Biochemist: The target is a GIY-YIG nuclease family protein from Eubacteriales: MDAAKRKDLKDAYRSQTPVGGVYRIRCAGNRRTWVRATRNVAGLQNKFAFSVSIGSCPEPGMRGEWAEYGPQSFSLTVLETLEKKDTQTEREFAEDIAALLDLWNEKNRLDAAD

The starting binder is an antibody Fv, numbered sequentially along each chain: VH: QVQLQESGPGLVKPSETLSLTCTVSGGSINSKNNYWGWIRQPPGKGLEWIGSILDGETTYYNPSLKSRVTISVDTSKNQFSLKMNSMTAADTAVYYCARYVLNPSSEEPGSYFNSLEYWGQGTLVTVSS VL: QSALTQPPSVSGAPGQRVAISCTGSSANIGPGQFVHWYQQLPRTAPKLLIYGNSERASGVPDRFSGSQSGTSASLVITGLQPEDEADYFCQSYDSILEADVFGTGTKVTVL

Predicted complex (target, then binder):
Amino acid sequence: MDAAKRKDLKDAYRSQTPVGGVYRIRCAGNRRTWVRATRNVAGLQNKFAFSVSIGSCPEPGMRGEWAEYGPQSFSLTVLETLEKKDTQTEREFAEDIAALLDLWNEKNRLDAAD
Amino acid sequence: QVQLQESGPGLVKPSETLSLTCTVSGGSINSKNNYWGWIRQPPGKGLEWIGSILDGETTYYNPSLKSRVTISVDTSKNQFSLKMNSMTAADTAVYYCARYVLNPSSEEPGSYFNSLEYWGQGTLVTVSS
Amino acid sequence: QSALTQPPSVSGAPGQRVAISCTGSSANIGPGQFVHWYQQLPRTAPKLLIYGNSERASGVPDRFSGSQSGTSASLVITGLQPEDEADYFCQSYDSILEADVFGTGTKVTVL
């Protein structure tokens, strides 16, 4: 394994520092919106892209729009990220993510300026 | 509370271009979840959606008007605008600017419908020679 | 022809029930499609009344209710009051036109 490939593997490992956040899925057809949270933004983005590519609806609540407008009408936008601190347990990180989601589910925050 | 106010000429000659501006107060137009629309209503008649702009960048237009309509945003003035070319007497109407907001579903938490909740007071535009 | 059709007018006495239909097609009412309702008092801008078929907007009294069945929607006003005299419009997204569409409008008269 040459030095450039080894560096690429190290960079990929370090980039796996837990970054969670709140995201939105939007259907372009009827502009319906779903707000969700994840402890792994990068993993979620990859999973969503894959679901669109194979035509697999991500959630039961999206089935109507998925059937009517198709997978390509759906987009995912990351609204805010939160990095896990070295001093946090997984449970503490999940609680912070849940609190962030609660803030984003307040009507004024979703409609307000960033 | 968000407030919207239309401004522009009340009289336009046939074939000329209408230019209207909606000034937003009590909130910022440069929000990532902001969706703005223009709707018109001929006197004594129903409502017609003209077009909308999402997140300051993506525009949607009524196909019957698309060839002559442009919607744009000026974030420095907290305004969005409607330009409509080639006006005719059939374009005489009250023009409203409005804001779509995300309203929650009681059936599915964390799910939202996008609906026109805030409207300007409207401005009458008359097309006459 | 309008994509969403409503009766031109309905009337009722104070305290009575009136219903306003909104008739569409599979392109604008049905699974994955949602109907919103607006009240327009004389010489005023429309006001959001019902969203997502049946959800009341903030501050809207519970005598207003909405429903959807098949390719049609309905707005019901119970306990009709003089201030309910207004024009009412349904609205949805039409997937074939790729446009927001409004119903033809219904004038409610309180007798």

Where do they meet?

Structural biologist: Every structure and outcome here is computed, and none is measured. Heavy-chain CDR-H3 pairs with the target strand carrying Thr33 and Val35, amid target arginines 24, 26, 31, 32 and 36. The light chain faces the target's Gly29–Asn30 loop and the helix bearing Glu65, Glu68 and Tyr69. Each trial is compared with the template, the best design so far.

Biochemist: Does light-chain p.Tyr93Phe damage the interface?

Structural biologist: No, it likely benefits binding, and becomes the template. This CDR-L3 ring keeps target Gly29 but trades Asn30 and Tyr69 for Arg31. The hydroxyl has no hydrogen bond to the target, so removing it may let the ring settle better.

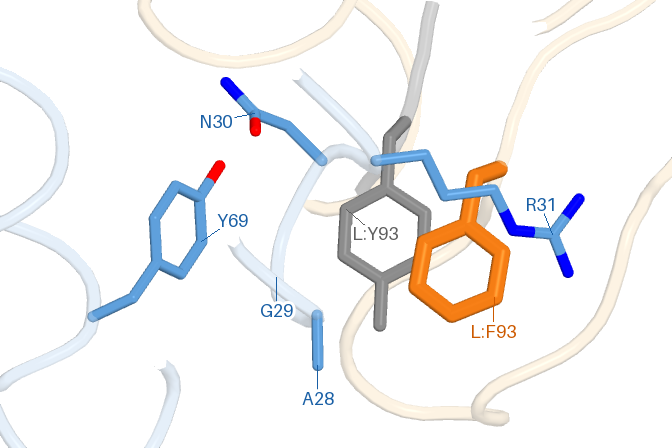
Light-chain p.Tyr93Phe, old side chain gray and new orange, with target Gly29, Asn30, Arg31 and Tyr69 in blue. The close-ups each come from a single predicted structure, whose polar contacts are dashed; some don't hold up in repeat predictions, and the text doesn't count them.

Biochemist: Does heavy-chain p.Tyr112Gln outperform the template?

Structural biologist: No, it is predicted to bind far worse. This CDR-H3 tyrosine rests against target Val35 and Asn108 and hydrogen-bonds to Asn105. Glutamine keeps only the backbone pairing with Thr33, suggesting that the ring is an anchor.

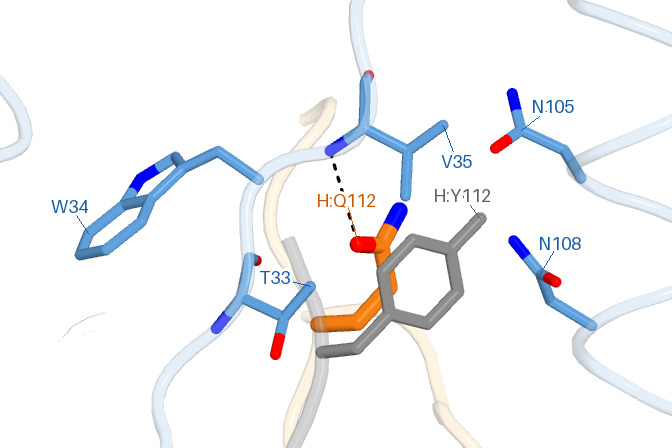
Heavy-chain p.Tyr112Gln with target Thr33, Val35, Asn105 and Asn108.

Biochemist: Is binding worse or better with heavy-chain p.Tyr35Gly and p.Val101Pro?

Structural biologist: Far worse, by prediction, with no reliable placement on the target. In the template, Tyr35 in CDR-H1 packs and hydrogen-bonds with target Arg31, while Val101 in CDR-H3 contacts Asp111 and Ala112. Glycine removes a ring and proline constrains the backbone; either could be responsible.

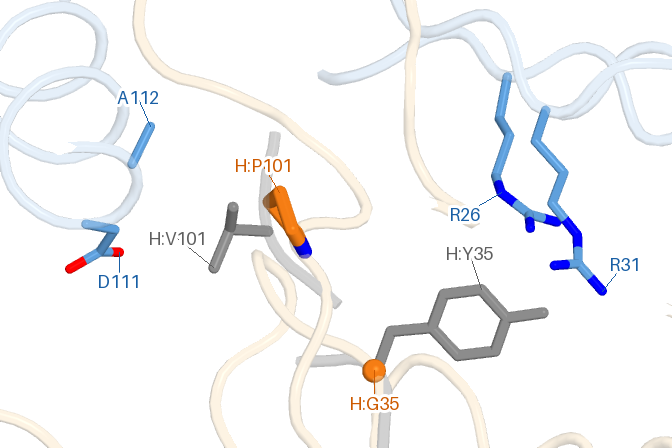
Heavy-chain p.Tyr35Gly and p.Val101Pro, overlaid on the earlier pose, with target Arg26, Arg31, Asp111 and Ala112.

Biochemist: Would heavy-chain p.Ser111Arg bind less well?

Structural biologist: Yes, far less well in the model, which finds no convincing arrangement. This CDR-H3 serine hydrogen-bonds to target Arg32 and sits against Trp34. Arginine is probably too large, and brings positive charge to an already positive spot.

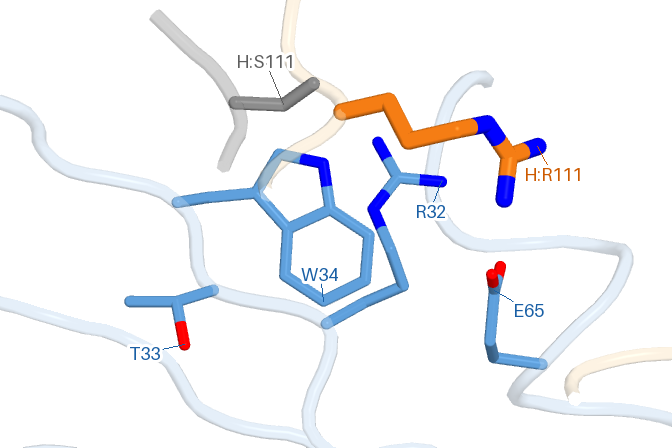
Heavy-chain p.Ser111Arg, overlaid on the earlier pose, with target Arg32, Thr33, Trp34 and Glu65.

Biochemist: Do light-chain p.Gly32Arg and p.Ser95Tyr harm the interface?

Structural biologist: No, they likely improve binding, and both enter the template. The CDR-L1 arginine keeps glycine's backbone hydrogen bonds to target Asn30 and Tyr69 while adding packing against Gly64, Glu65 and Tyr69. The CDR-L3 tyrosine covers Gly29 and Tyr69, which serine only grazes. Both plausibly fill spare room, but their contributions cannot be separated.

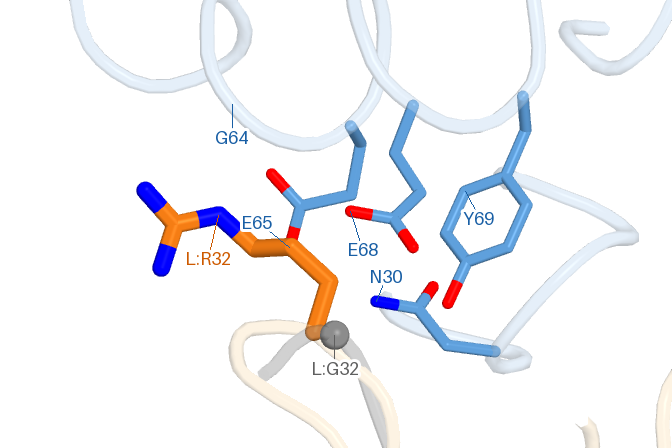
Light-chain p.Gly32Arg with target Asn30, Gly64, Glu65 and Tyr69.

Biochemist: Does heavy-chain p.Glu108Leu beat the template?

Structural biologist: No, it is predicted to underperform. The CDR-H3 glutamate forms a salt bridge with target Arg36, whereas leucine merely brushes Arg32, Trp34 and Gly61. Such slight packing apparently cannot replace the charge pair.

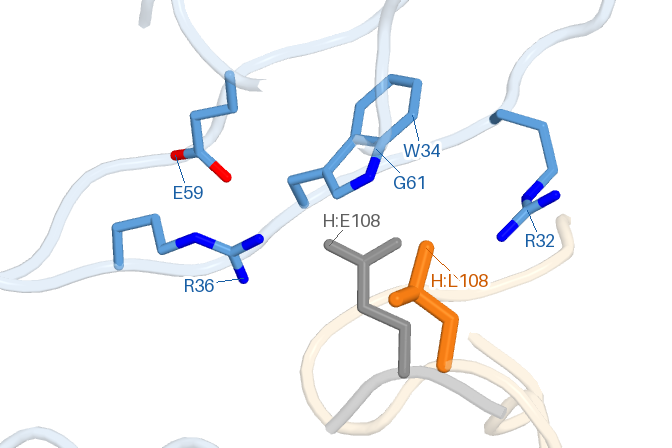
Heavy-chain p.Glu108Leu with target Arg32, Trp34, Arg36 and Gly61.

Biochemist: Are heavy-chain p.Tyr35His and p.Tyr112Gly better or worse for binding?

Structural biologist: Worse, as modelled. Histidine hardly reaches target Arg31, and glycine keeps the Thr33 backbone pairing but loses Val35 and Asn105. Either loss could account for it.

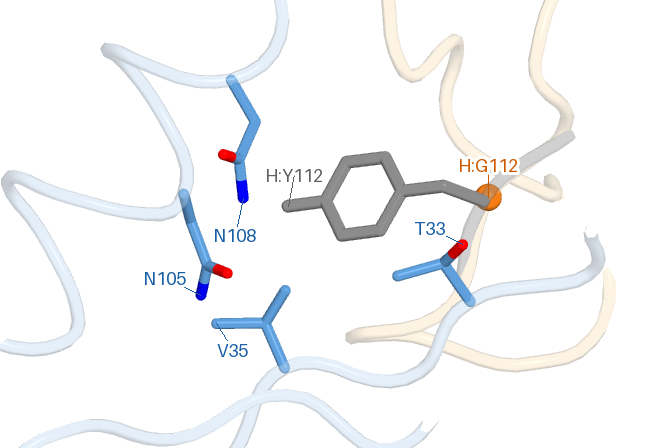
Heavy-chain p.Tyr112Gly with target Thr33, Val35 and Asn105.

Biochemist: Would heavy-chain p.Lys32Tyr with p.Tyr112Gln weaken binding?

Structural biologist: Yes, the predicted drop is large. The new CDR-H1 tyrosine extends lysine's contact with target Leu79 to Trp104, Lys107 and Asn108. Glutamine hydrogen-bonds to Thr33 but abandons Val35 and Asn105. Since p.Tyr112Gln alone also fares badly, it is the likelier cause.

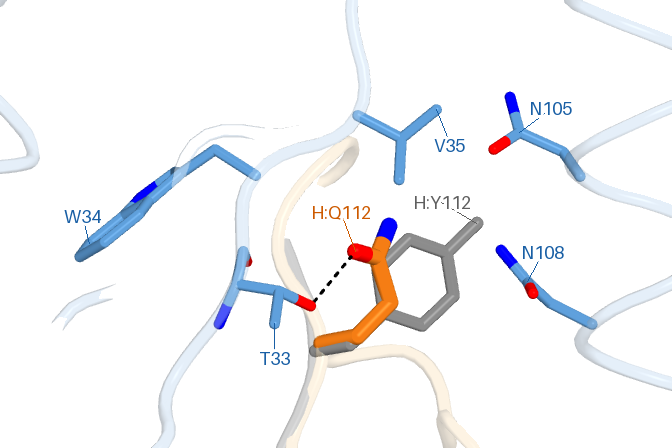
Heavy-chain p.Tyr112Gln with target Thr33, Val35 and Asn105.

Biochemist: Do light-chain p.Phe34Trp and p.Tyr95Phe damage the interface?

Structural biologist: Yes, binding likely suffers. Position 34 in CDR-L1 still lies against target Asn30 and Arg32, and position 95 against Gly29 and Tyr69. Heavy-chain Arg99 loses its packing with target Asp111, but the contacts offer no clear explanation.

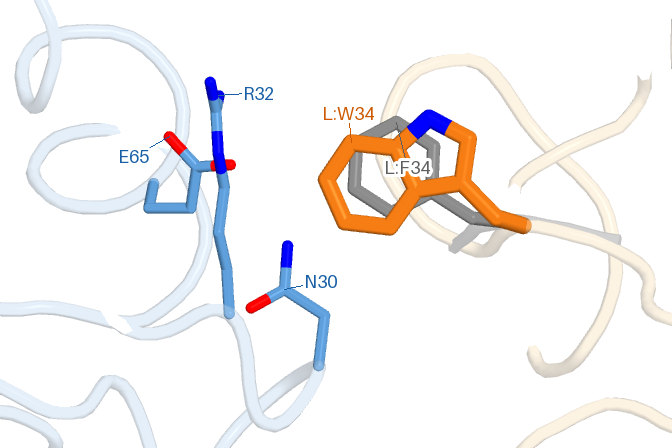
Light-chain p.Phe34Trp with target Asn30, Arg32 and Glu65.

Biochemist: Does heavy-chain p.Pro104Val outperform the template?

Structural biologist: No, it is predicted to fall far short. Valine makes fuller contact with target Arg109 than proline does, so contacts do not explain this. Proline may hold CDR-H3 in shape.

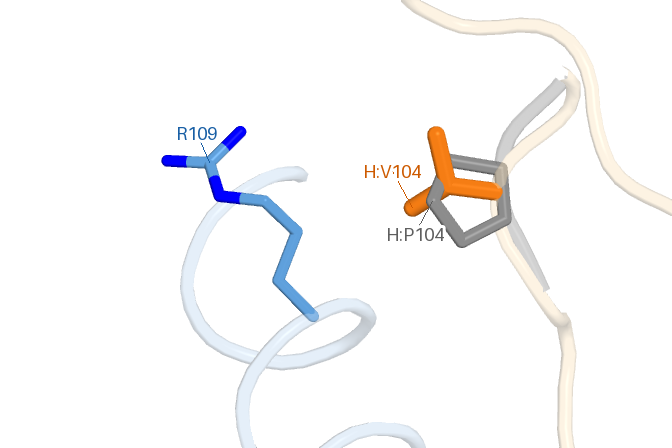
Heavy-chain p.Pro104Val with target Arg109.

Biochemist: Is binding worse or better with heavy-chain p.Lys32Arg?

Structural biologist: Neither; predicted binding is about unchanged, so the template stays. Both long, positive side chains lean on target Leu79, and seem interchangeable there.

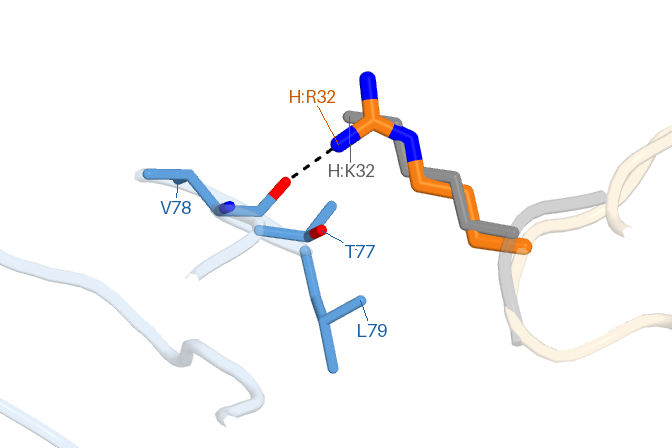
Heavy-chain p.Lys32Arg with target Thr77, Val78 and Leu79.

Biochemist: Would heavy-chain p.Asn103Tyr bind less well?

Structural biologist: No, it is expected to bind better, and joins the template. This CDR-H3 asparagine has no consistent partner, whereas tyrosine reaches target Ala112. Heavy-chain Tyr112 also gains a hydrogen bond to target Asn108, replacing one from heavy-chain Asn33. Covering more nonpolar surface may be the advantage.

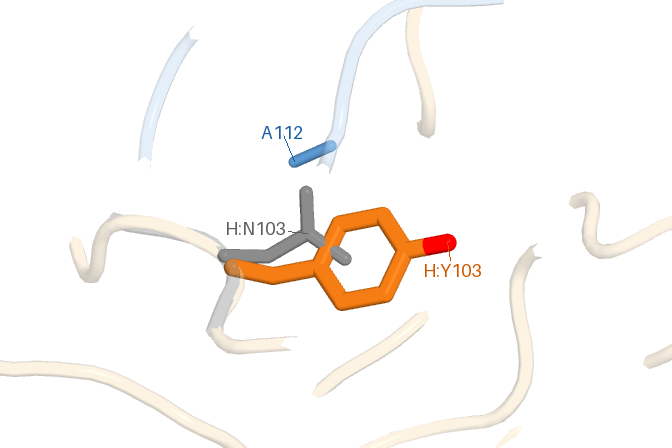
Heavy-chain p.Asn103Tyr with target Ala112.

Biochemist: Does heavy-chain p.Asn33Ser hurt the interface?

Structural biologist: No, binding likely holds, though the template keeps asparagine. That CDR-H1 residue hydrogen-bonds to target Arg24 and contacts Leu79. Serine only skims both, so these contacts appear dispensable.

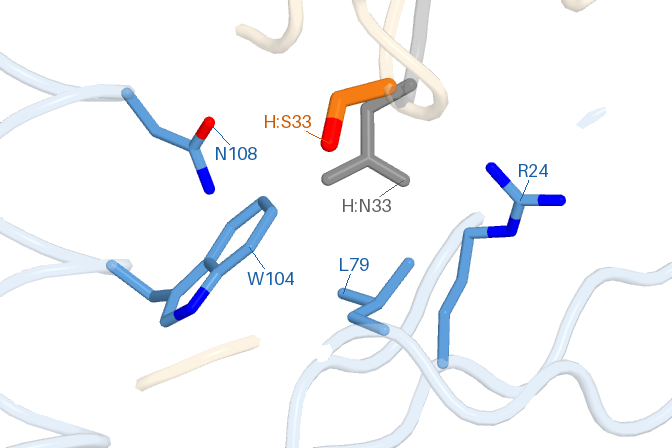
Heavy-chain p.Asn33Ser with target Arg24 and Leu79.

Biochemist: Do heavy-chain p.Asn114Asp and p.Glu117Arg outperform the template?

Structural biologist: No, the designs are predicted to perform alike, and neither substitution is kept. Both CDR-H3 positions go from glancing contact to salt bridges, aspartate with target Arg31 and arginine with target Asp114. Shedding water from the charges may cost what pairing them gains.

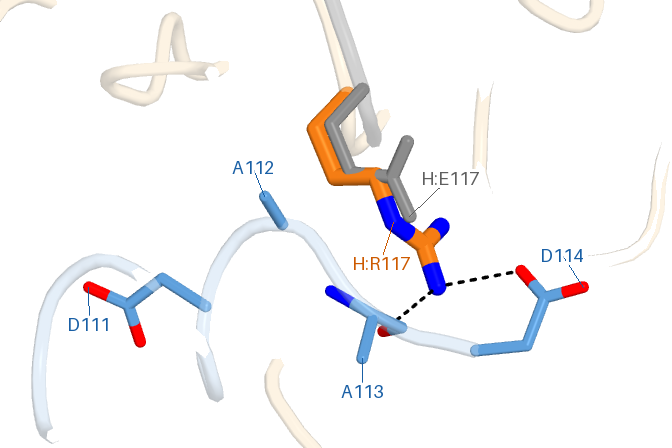
Heavy-chain p.Glu117Arg with target Asp111, Ala112, Ala113 and Asp114.

Biochemist: Is binding worse or better with heavy-chain p.Asp55Ser and light-chain p.Gln33Arg?

Structural biologist: About the same, as computed, so the template stands. Serine in CDR-H2 loses the salt bridge to target Arg24. Arginine in CDR-L1 trades hydrogen bonds with Gly29 and Tyr69 for a salt bridge to Glu68 and packing against Tyr69. The effects may cancel, or each be small.

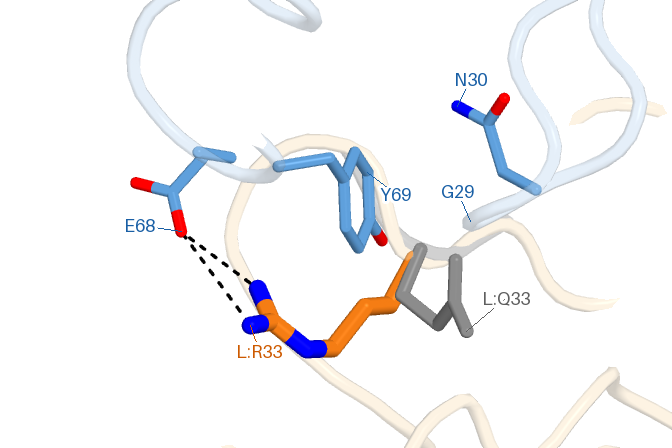
Light-chain p.Gln33Arg with target Gly29, Asn30, Glu68 and Tyr69.

Biochemist: Would heavy-chain p.Asn33Val with light-chain p.Gln33Tyr bind less well?

Structural biologist: Yes, less well by prediction. Valine keeps target Leu79 but cannot hydrogen-bond to Arg24, which also loses its bridge to heavy-chain Asp55. Tyrosine leaves target Gly29 and Asn30 for Glu68 and Tyr69. Earlier variants tolerate similar losses separately, so the cause is unclear.

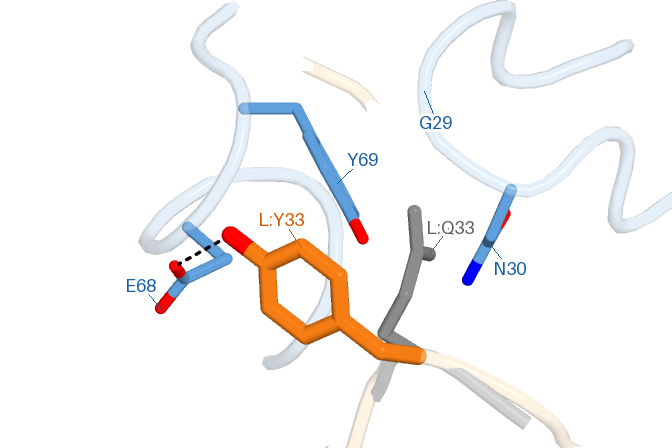
Light-chain p.Gln33Tyr with target Gly29, Asn30, Glu68 and Tyr69.

Biochemist: Do heavy-chain p.Glu108Arg and p.Tyr112Thr damage the interface?

Structural biologist: Yes, binding likely suffers greatly. Arginine swaps the bridge to target Arg36 for one to Glu65, but lands beside the positive Arg32. Threonine bonds to Thr33 while losing Val35, Asn105 and Asn108, and heavy-chain Gly110 unpairs from the target strand. Both substitutions may contribute.

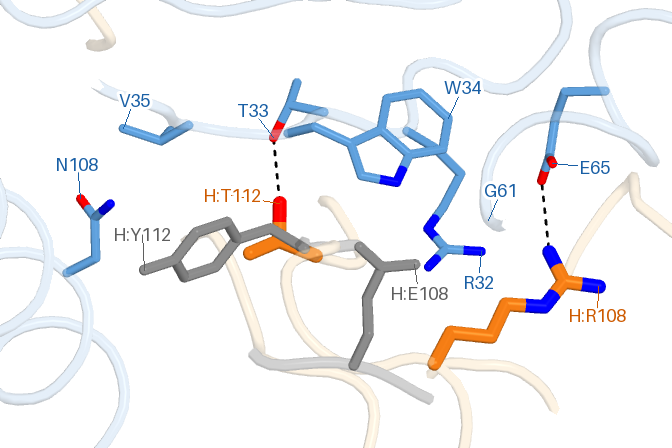
Heavy-chain p.Glu108Arg and p.Tyr112Thr with target Arg32, Thr33, Val35, Glu65 and Asn108.

Biochemist: Which design comes out best?

Structural biologist: The one with light-chain p.Tyr93Phe, p.Gly32Arg and p.Ser95Tyr plus heavy-chain p.Asn103Tyr. It has a confidently modelled interface and is predicted to bind far better than the start: VH: QVQLQESGPGLVKPSETLSLTCTVSGGSINSKNNYWGWIRQPPGKGLEWIGSILDGETTYYNPSLKSRVTISVDTSKNQFSLKMNSMTAADTAVYYCARYVLYPSSEEPGSYFNSLEYWGQGTLVTVSS VL: QSALTQPPSVSGAPGQRVAISCTGSSANIGPRQFVHWYQQLPRTAPKLLIYGNSERASGVPDRFSGSQSGTSASLVITGLQPEDEADYFCQSFDYILEADVFGTGTKVTVL

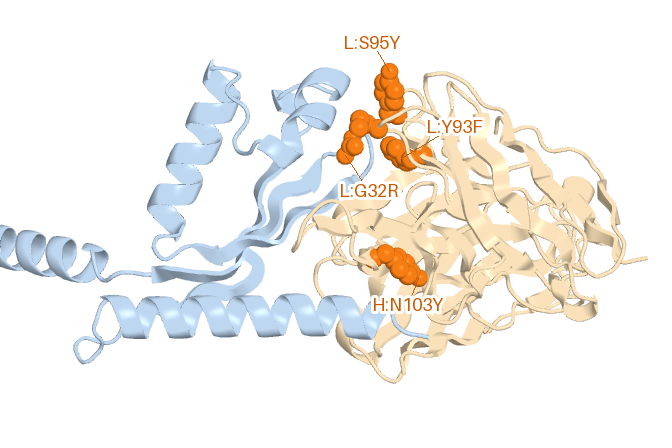
The final complex, target pale blue and binder pale orange, with substituted side chains as orange spheres.

Biochemist: What does this target want from a binder?

Structural biologist: The predictions favor a CDR-H3 paired with the target's Thr33–Val35 strand. On the heavy chain, that means tyrosine at 112 against target Val35 and Asn105, a small serine at 111, an acid at 108 for target Arg36, and proline at 104. They also favor tyrosine at 103 over target Ala112 and, less certainly, tyrosine at 35 beside target Arg31.

On the light chain, they favor phenylalanine at 93, with arginine at 32 and tyrosine at 95 together covering target Gly29, Glu65 and Tyr69.

Heavy-chain 32 and 33 accept similar residues, and extra salt bridges bring no assured gain. The predictions argue against removing the ring at heavy-chain 112, loosening CDR-H3, or crowding the target's Arg32 with a bulky positive side chain from that loop.